A binder for this site must cover exposed nonpolar side chains while accommodating the charges and backbone groups around them, which are costly to strip of water unless they find new partners. The site spans helices, strands and loops of an addiction module toxin of the RelE/StbE family from Helicobacter, and the binder is a 126-residue nanobody. Nothing here is measured in the laboratory: all structures and outcomes come from computational prediction.

Target sequence, possibly one domain of the toxin: MKVQNQRVFLELKKLCQMTSLFKRMLKSLNPQDLSKLKIMIRTILSGKQLPRNYAKHPLKSQATYLDCHVRPDLVLIYRHDNSGLLLVDLGKHNKVFKK

Starting nanobody: QVQLVESGGGPVEAGGSLRLSCAASGRISNNYIMAWFRQAPGKEREFLSVLSWSVGILSIADSVKGRFTMSRDPAKITVYLQMNGLKPEDTAVYYCAARPFGGPDDVDFDDSWSDWGQGTQVTVSS

Numbering runs sequentially along each chain and follows no antibody scheme. In the starting model, the binder's CDR2 lies against target Leu45 and the strand residues His80 and Leu85, while CDR3 meets helical residues including Glu11, Lys38 and Arg42. Each candidate is made from the best design so far and compared with it.

The first candidate changes binder Asp110 to Ala, and the model indicates impaired binding. The CDR3 aspartate only grazes target Glu11, yet with alanine no reliable placement of the binder emerges. So marginal a contact does not explain the loss, and the mutation is dropped.

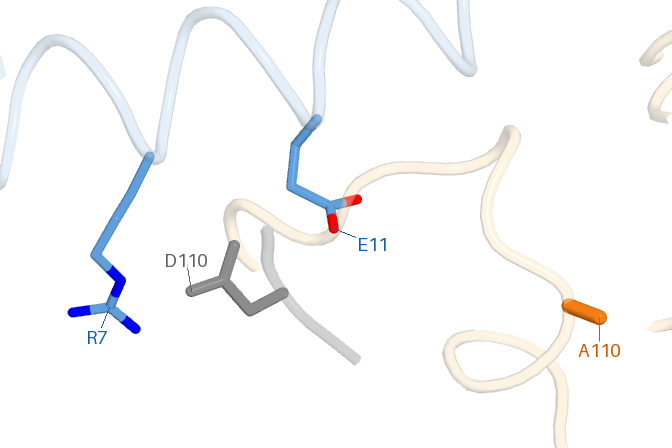
Asp110 to Ala, overlaid on the earlier pose near target Arg7 and Glu11, with the old side chain gray, the new one orange and target residues blue. In every panel, a dashed line is a polar contact in that particular model; some don't hold up in repeat predictions, and the text doesn't count them.

Following mutation of binder Phe109 to Tyr, predicted affinity decreases. This CDR3 ring rests against target Glu11, Lys38 and Ile41, whereas the tyrosine variant has no dependable docking geometry. The added hydroxyl may lack room or a partner among the helical side chains. Phenylalanine stays.

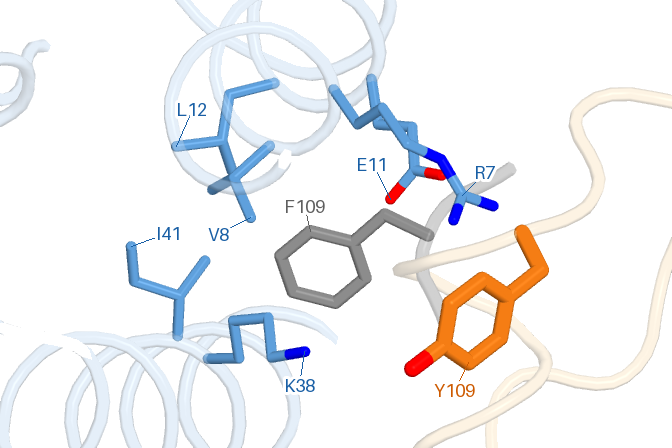
Phe109 to Tyr, with target Glu11, Leu12, Lys38 and Ile41.

As for binder Phe101 to Asn, also in CDR3, modelled binding improves. Phenylalanine lies against target Arg42 and Leu45. Asparagine keeps both contacts and adds a hydrogen bond to the Arg42 backbone, while binder Arg99 gains a salt bridge to target Glu11. A compact amide plausibly suits a spot where the helix offers a polar backbone group that a phenyl ring cannot satisfy. This becomes the best design so far.

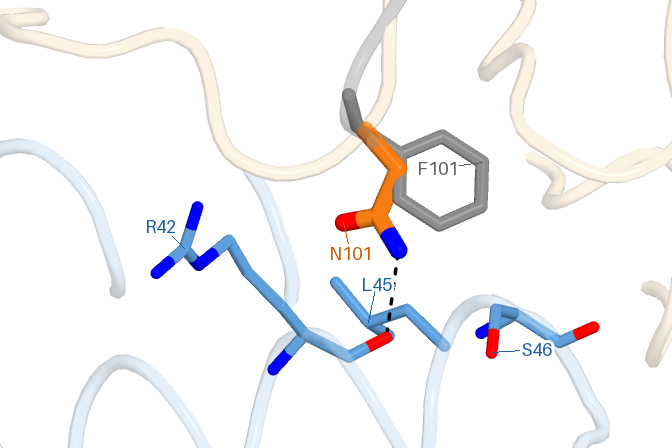
Phe101 to Asn, with target Arg42, Leu45 and Ser46.

The variant taking binder Val55 to Ile is predicted to bind better. In CDR2, valine touches target Leu45 and His80; isoleucine also reaches Ile44 and gains a backbone hydrogen bond to His80. Elsewhere, binder Asp106 forms a backbone hydrogen bond to target Arg42 and binder Phe109 regains contact with Ile41, although the Arg99 salt bridge disappears. The extra carbon appears to fill nonpolar space between helix and strand, and the mutation is carried forward.

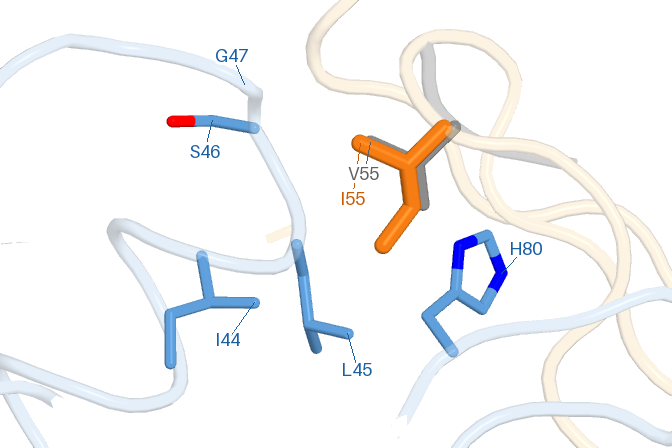
Val55 to Ile, with target Ile44, Leu45 and His80.

With the change of binder Ser54 to Ala in place, computed binding rises. This CDR2 serine sits against target Ser46 and hydrogen-bonds to its backbone; alanine keeps only the packing. The contacts alone do not explain the gain, though the bond may not have repaid the cost of removing water from the hydroxyl. Ala54 joins Asn101 and Ile55 in the best design so far.

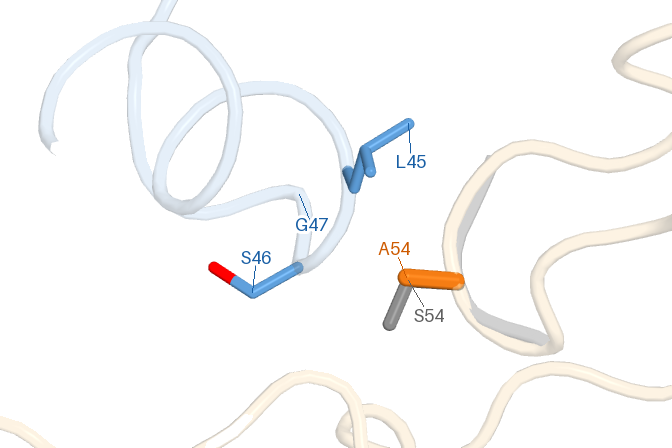
Ser54 to Ala, with target Leu45, Ser46 and Gly47.

Predicted affinity for binder Ser52 to Lys is severely compromised. The CDR2 serine hydrogen-bonds to the backbone of target Leu45, and with lysine the model settles on no credible complex. A long, charged side chain probably cannot fit where a short hydroxyl meets the helix. Serine is retained.

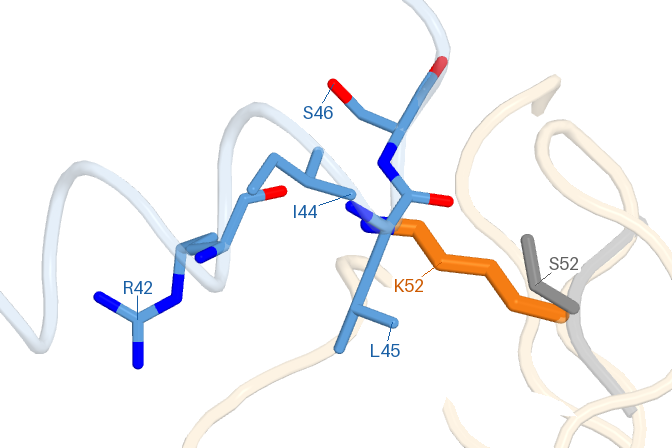
Ser52 to Lys, overlaid on the earlier pose, with target Arg42, Ile44, Leu45 and Ser46.

For binder Leu58 to Tyr, the model indicates greatly impaired binding. This CDR2 leucine nestles against target Leu45 and Leu85, and its backbone hydrogen-bonds to that of Leu85. Tyrosine leaves the binder's position unresolved, suggesting that a rigid ring is too bulky for this aliphatic contact. The mutation is discarded.

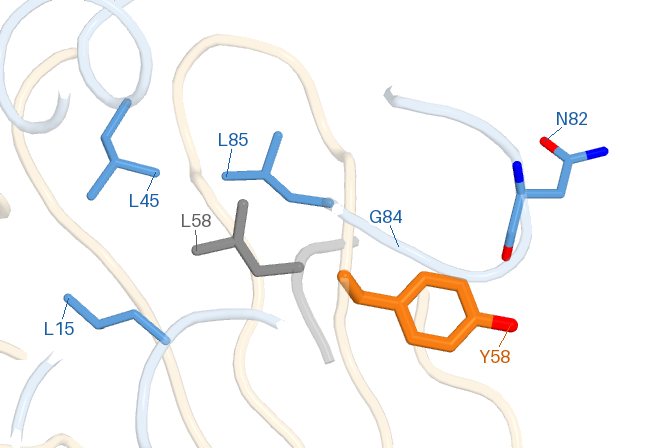
Leu58 to Tyr, overlaid on the earlier pose, with target Leu15, Leu45 and Leu85.

After mutation of binder Asp110 to Leu, predicted affinity is roughly maintained. Leucine, like aspartate, merely brushes target Glu11. Binder Ser59 gains a hydrogen bond to target Gln17, while binder Asp106 loses a salt bridge to target Arg42. The charge at 110 thus seems dispensable, and the earlier alanine result may reflect size or loop conformation. With no gain, Asp110 remains.

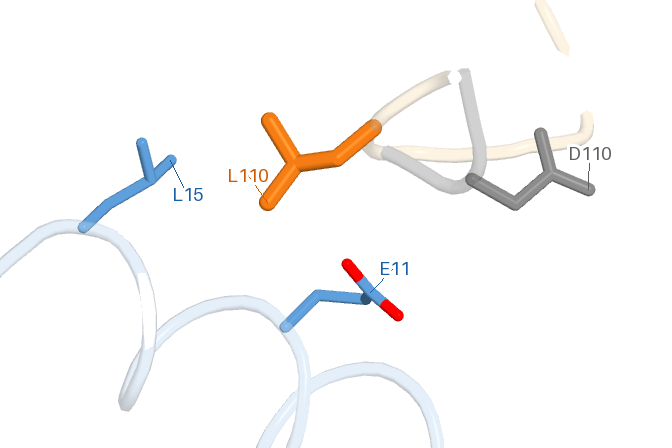
Asp110 to Leu, with target Glu11 and Leu15.

In the case of binder Ser52 to Glu, modelled binding suffers badly. No convincing complex forms to replace the one in which serine bonds to the backbone of target Leu45. Since both charges fare poorly here, the likely obstacle is length or burial of a charge, whatever its sign. The candidate is set aside.

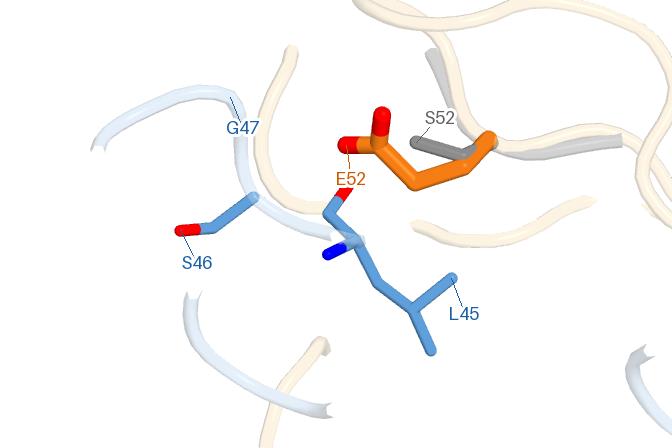
Ser52 to Glu, overlaid on the earlier pose, with target Leu45, Ser46 and Gly47.

The variant taking binder Ile55 to His is expected to bind far worse. Isoleucine fits against target Ile44, Leu45 and His80, but the histidine variant cannot be placed with confidence. A flat, polar imidazole is presumably a poor substitute for a branched hydrocarbon in this space, and it is not adopted.

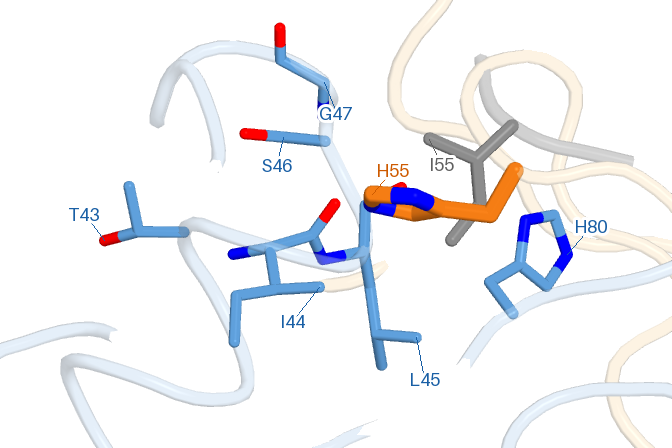
Ile55 to His, overlaid on the earlier pose, with target Ile44, Leu45 and His80.

With binder Ile55 changed to Thr, computed binding falls steeply. The nanobody shifts, and residue 55 leaves target Ile44, Leu45 and His80 for target Leu59. Binder Ile57 loses its backbone hydrogen bond to His80 and its contact with Asn82, and binder Leu58 parts from Leu45. Threonine is branched like isoleucine but smaller and polar, so branching alone seems insufficient to seat CDR2. Isoleucine stays.

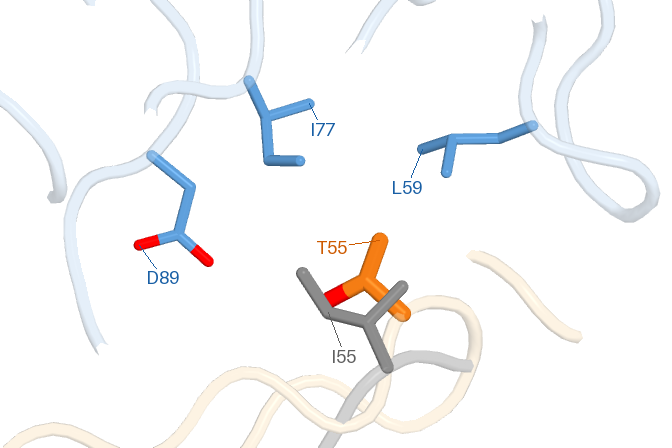
Ile55 to Thr, with the old binder overlaid on the new pose, near target Leu59, Ile77 and Asp89.

Modelled affinity for binder Ile33 to Ser is heavily compromised. This CDR1 isoleucine leans on target Leu15, and the serine variant yields no trustworthy arrangement. A small polar side chain probably leaves the leucine poorly covered, although it could also disturb the binder's own loop packing. The mutation is rejected.

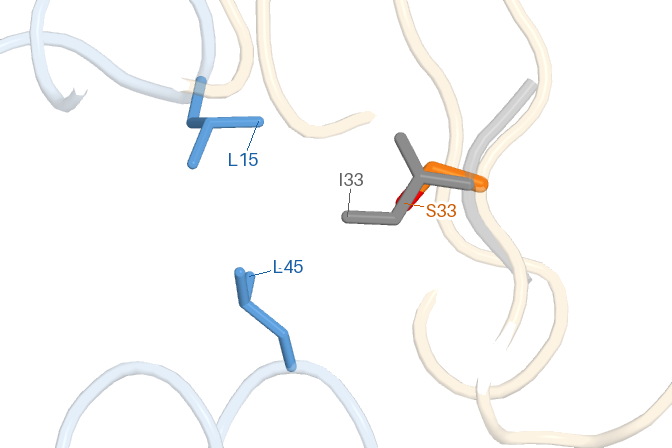
Ile33 to Ser, overlaid on the earlier pose, with target Leu15 and Leu45.

For binder Ile57 to Pro, the prediction is sharply impaired binding. Proline keeps this CDR2 position's backbone hydrogen bond to target His80 but gives up the packing on loop residues Asn82 and Gly84. In CDR3, Asp110 gains a salt bridge to target Lys14, while the Asp106 salt bridge and the Asp108 backbone hydrogen bond to target Arg42 are lost. Reduced loop coverage and a constrained backbone may both contribute. Ile57 is kept.

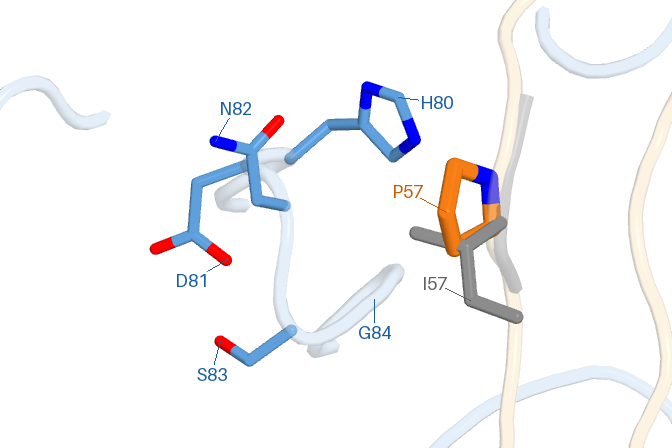
Ile57 to Pro, with target His80, Asn82 and Gly84.

Following mutation of binder Ile57 to Leu, computed affinity is essentially maintained. The backbone hydrogen bond to target His80 persists, and the side chain covers Ser83 and Gly84 instead of Asn82 and Gly84. This loop apparently accepts either aliphatic shape, and the best design so far is unchanged.

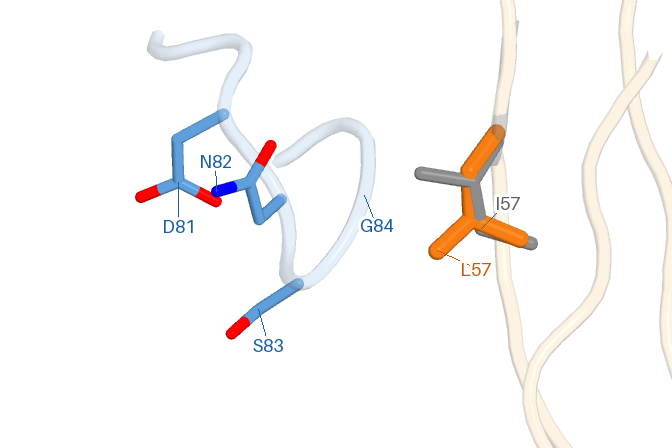
Ile57 to Leu, with target Asn82, Ser83 and Gly84.

As for binder Gly56 to Asp, predicted binding suffers greatly. Glycine makes only glancing contact with target His80, yet aspartate leaves no well-defined complex. The contacts offer little explanation; CDR2 may need a backbone conformation that glycine adopts more readily than other residues. Glycine remains.

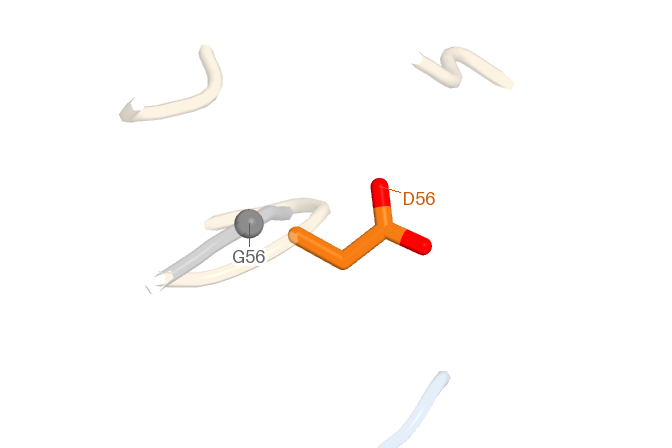
Gly56 to Asp, overlaid on the earlier pose, with no target residue near enough to be drawn.

The variant taking binder Arg99 to Lys is predicted to bind about as well. Both CDR3 side chains scarcely reach target Leu15. Binder Ile33 gains contact with target Leu45, while CDR3 loses the backbone hydrogen bonds from Val107 to target Lys38 and from Asp108 to target Arg42, along with the contact between Phe109 and target Leu12. Either positive residue seems acceptable at this peripheral position, and arginine is retained.

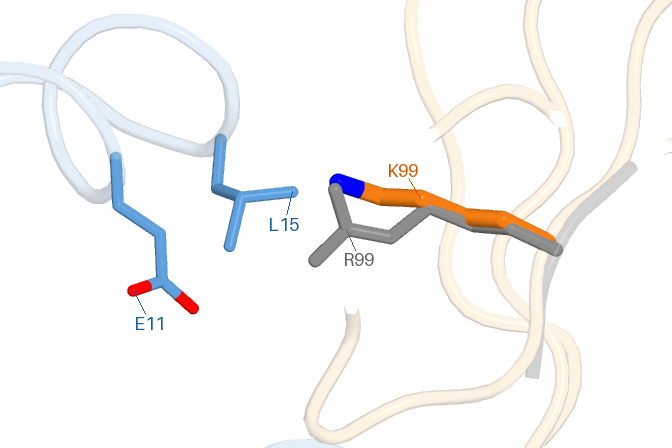
Arg99 to Lys, with target Glu11 and Leu15.

With binder Ile55 changed to Val, modelled binding falls. Valine still touches target Leu45 and His80 but loses Ile44 and the backbone hydrogen bond to His80, and binder Phe109 comes away from target Ile41. This mirrors the earlier gain, now with Ala54 present, and supports the inference that isoleucine's extra reach matters. The reversion is not kept.

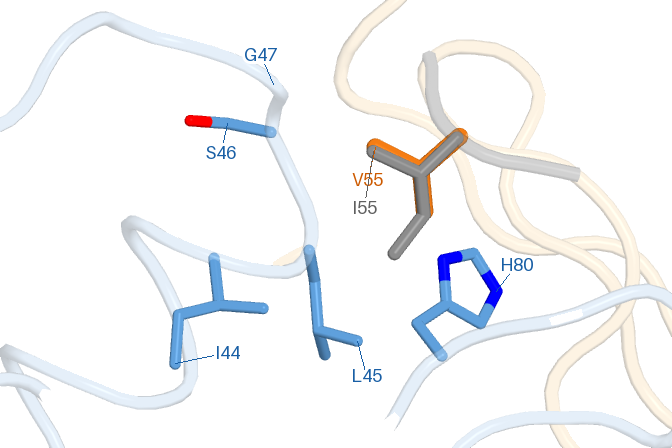
Ile55 to Val, with target Ile44, Leu45 and His80.

Expected affinity for binder Val50 to Tyr is severely compromised. The CDR2 valine abuts target Leu15, as Ile33 does, whereas tyrosine gives no reliable binding mode. The large ring probably crowds a contact already filled by smaller aliphatic groups. Valine stays.

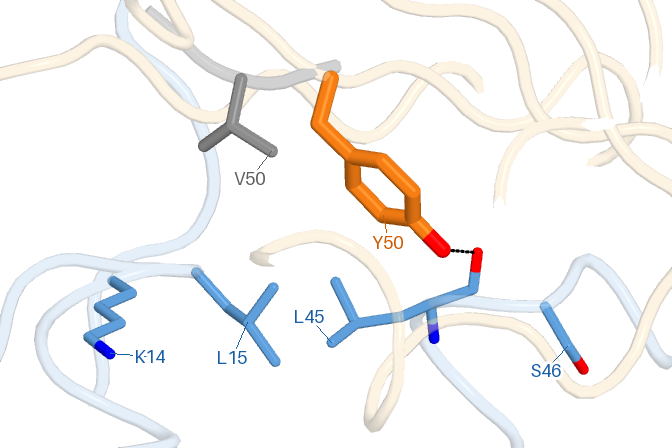
Val50 to Tyr, with target Lys14, Leu15 and Leu45.

For binder Leu58 to Trp, the model indicates much weaker binding. Leucine packs against target Leu45 and Leu85 and pairs with the Leu85 backbone, but tryptophan produces no credible pose. Together with the tyrosine result, this suggests too little room for a large aromatic ring beside the strand. Leucine is retained.

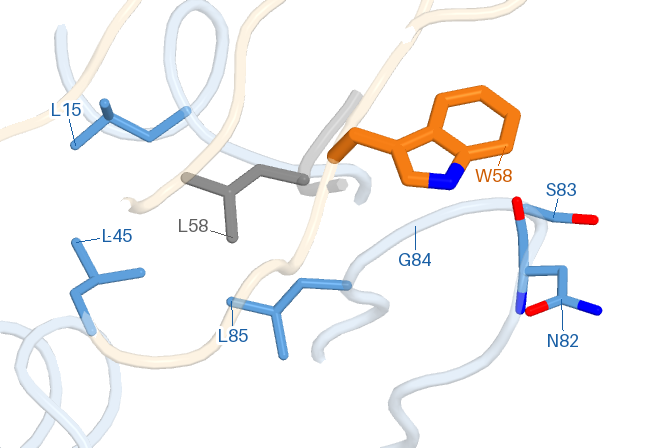
Leu58 to Trp, overlaid on the earlier pose, with target Leu15, Leu45 and Leu85.

The best design overall carries Phe101 to Asn, Val55 to Ile and Ser54 to Ala. It is predicted to bind far better than the starting nanobody, although its modelled interface is only moderately certain.

Final nanobody: QVQLVESGGGPVEAGGSLRLSCAASGRISNNYIMAWFRQAPGKEREFLSVLSWAIGILSIADSVKGRFTMSRDPAKITVYLQMNGLKPEDTAVYYCAARPNGGPDDVDFDDSWSDWGQGTQVTVSS

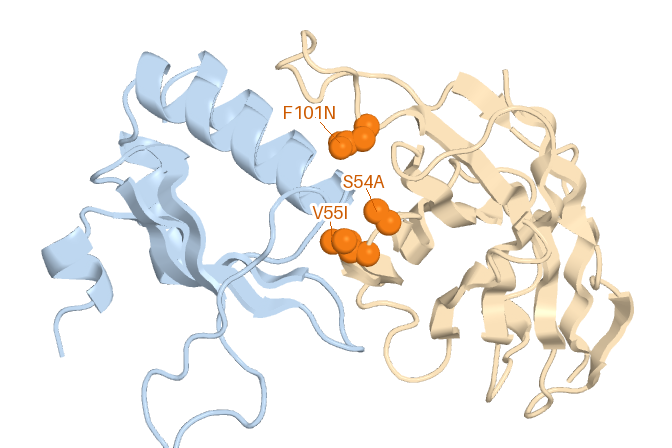
The final complex, with the target pale blue, the binder pale orange and side chains that differ from the start as orange spheres.

Against this target, the predictions favor closely sized aliphatic side chains over the nonpolar surface. Binder Ile33 and Val50 cover target Leu15, binder Ile55 reaches Ile44, Leu45 and His80, and binder Leu58 meets Leu45 and Leu85. Isoleucine or leucine at 57 covers the target's loop, while the CDR2 backbone bonds to His80 and Leu85. Small residues are favored nearby: serine at 52 for the Leu45 backbone, alanine at 54 and glycine at 56.

In CDR3, the predictions favor Asn101 against the backbone of target Arg42 and Phe109 among the helical side chains. Binder Asp106 and Asp108 form modelled salt bridges with target Arg42 and Lys38, respectively, though neither is tested by mutation. Lysine at 99 and leucine at 110 are tolerated without benefit. The changes to avoid are large aromatics at 50 and 58, long charged residues at 52, smaller or polar residues at 55, serine at 33, aspartate at 56, proline at 57, tyrosine at 109 and alanine at 110.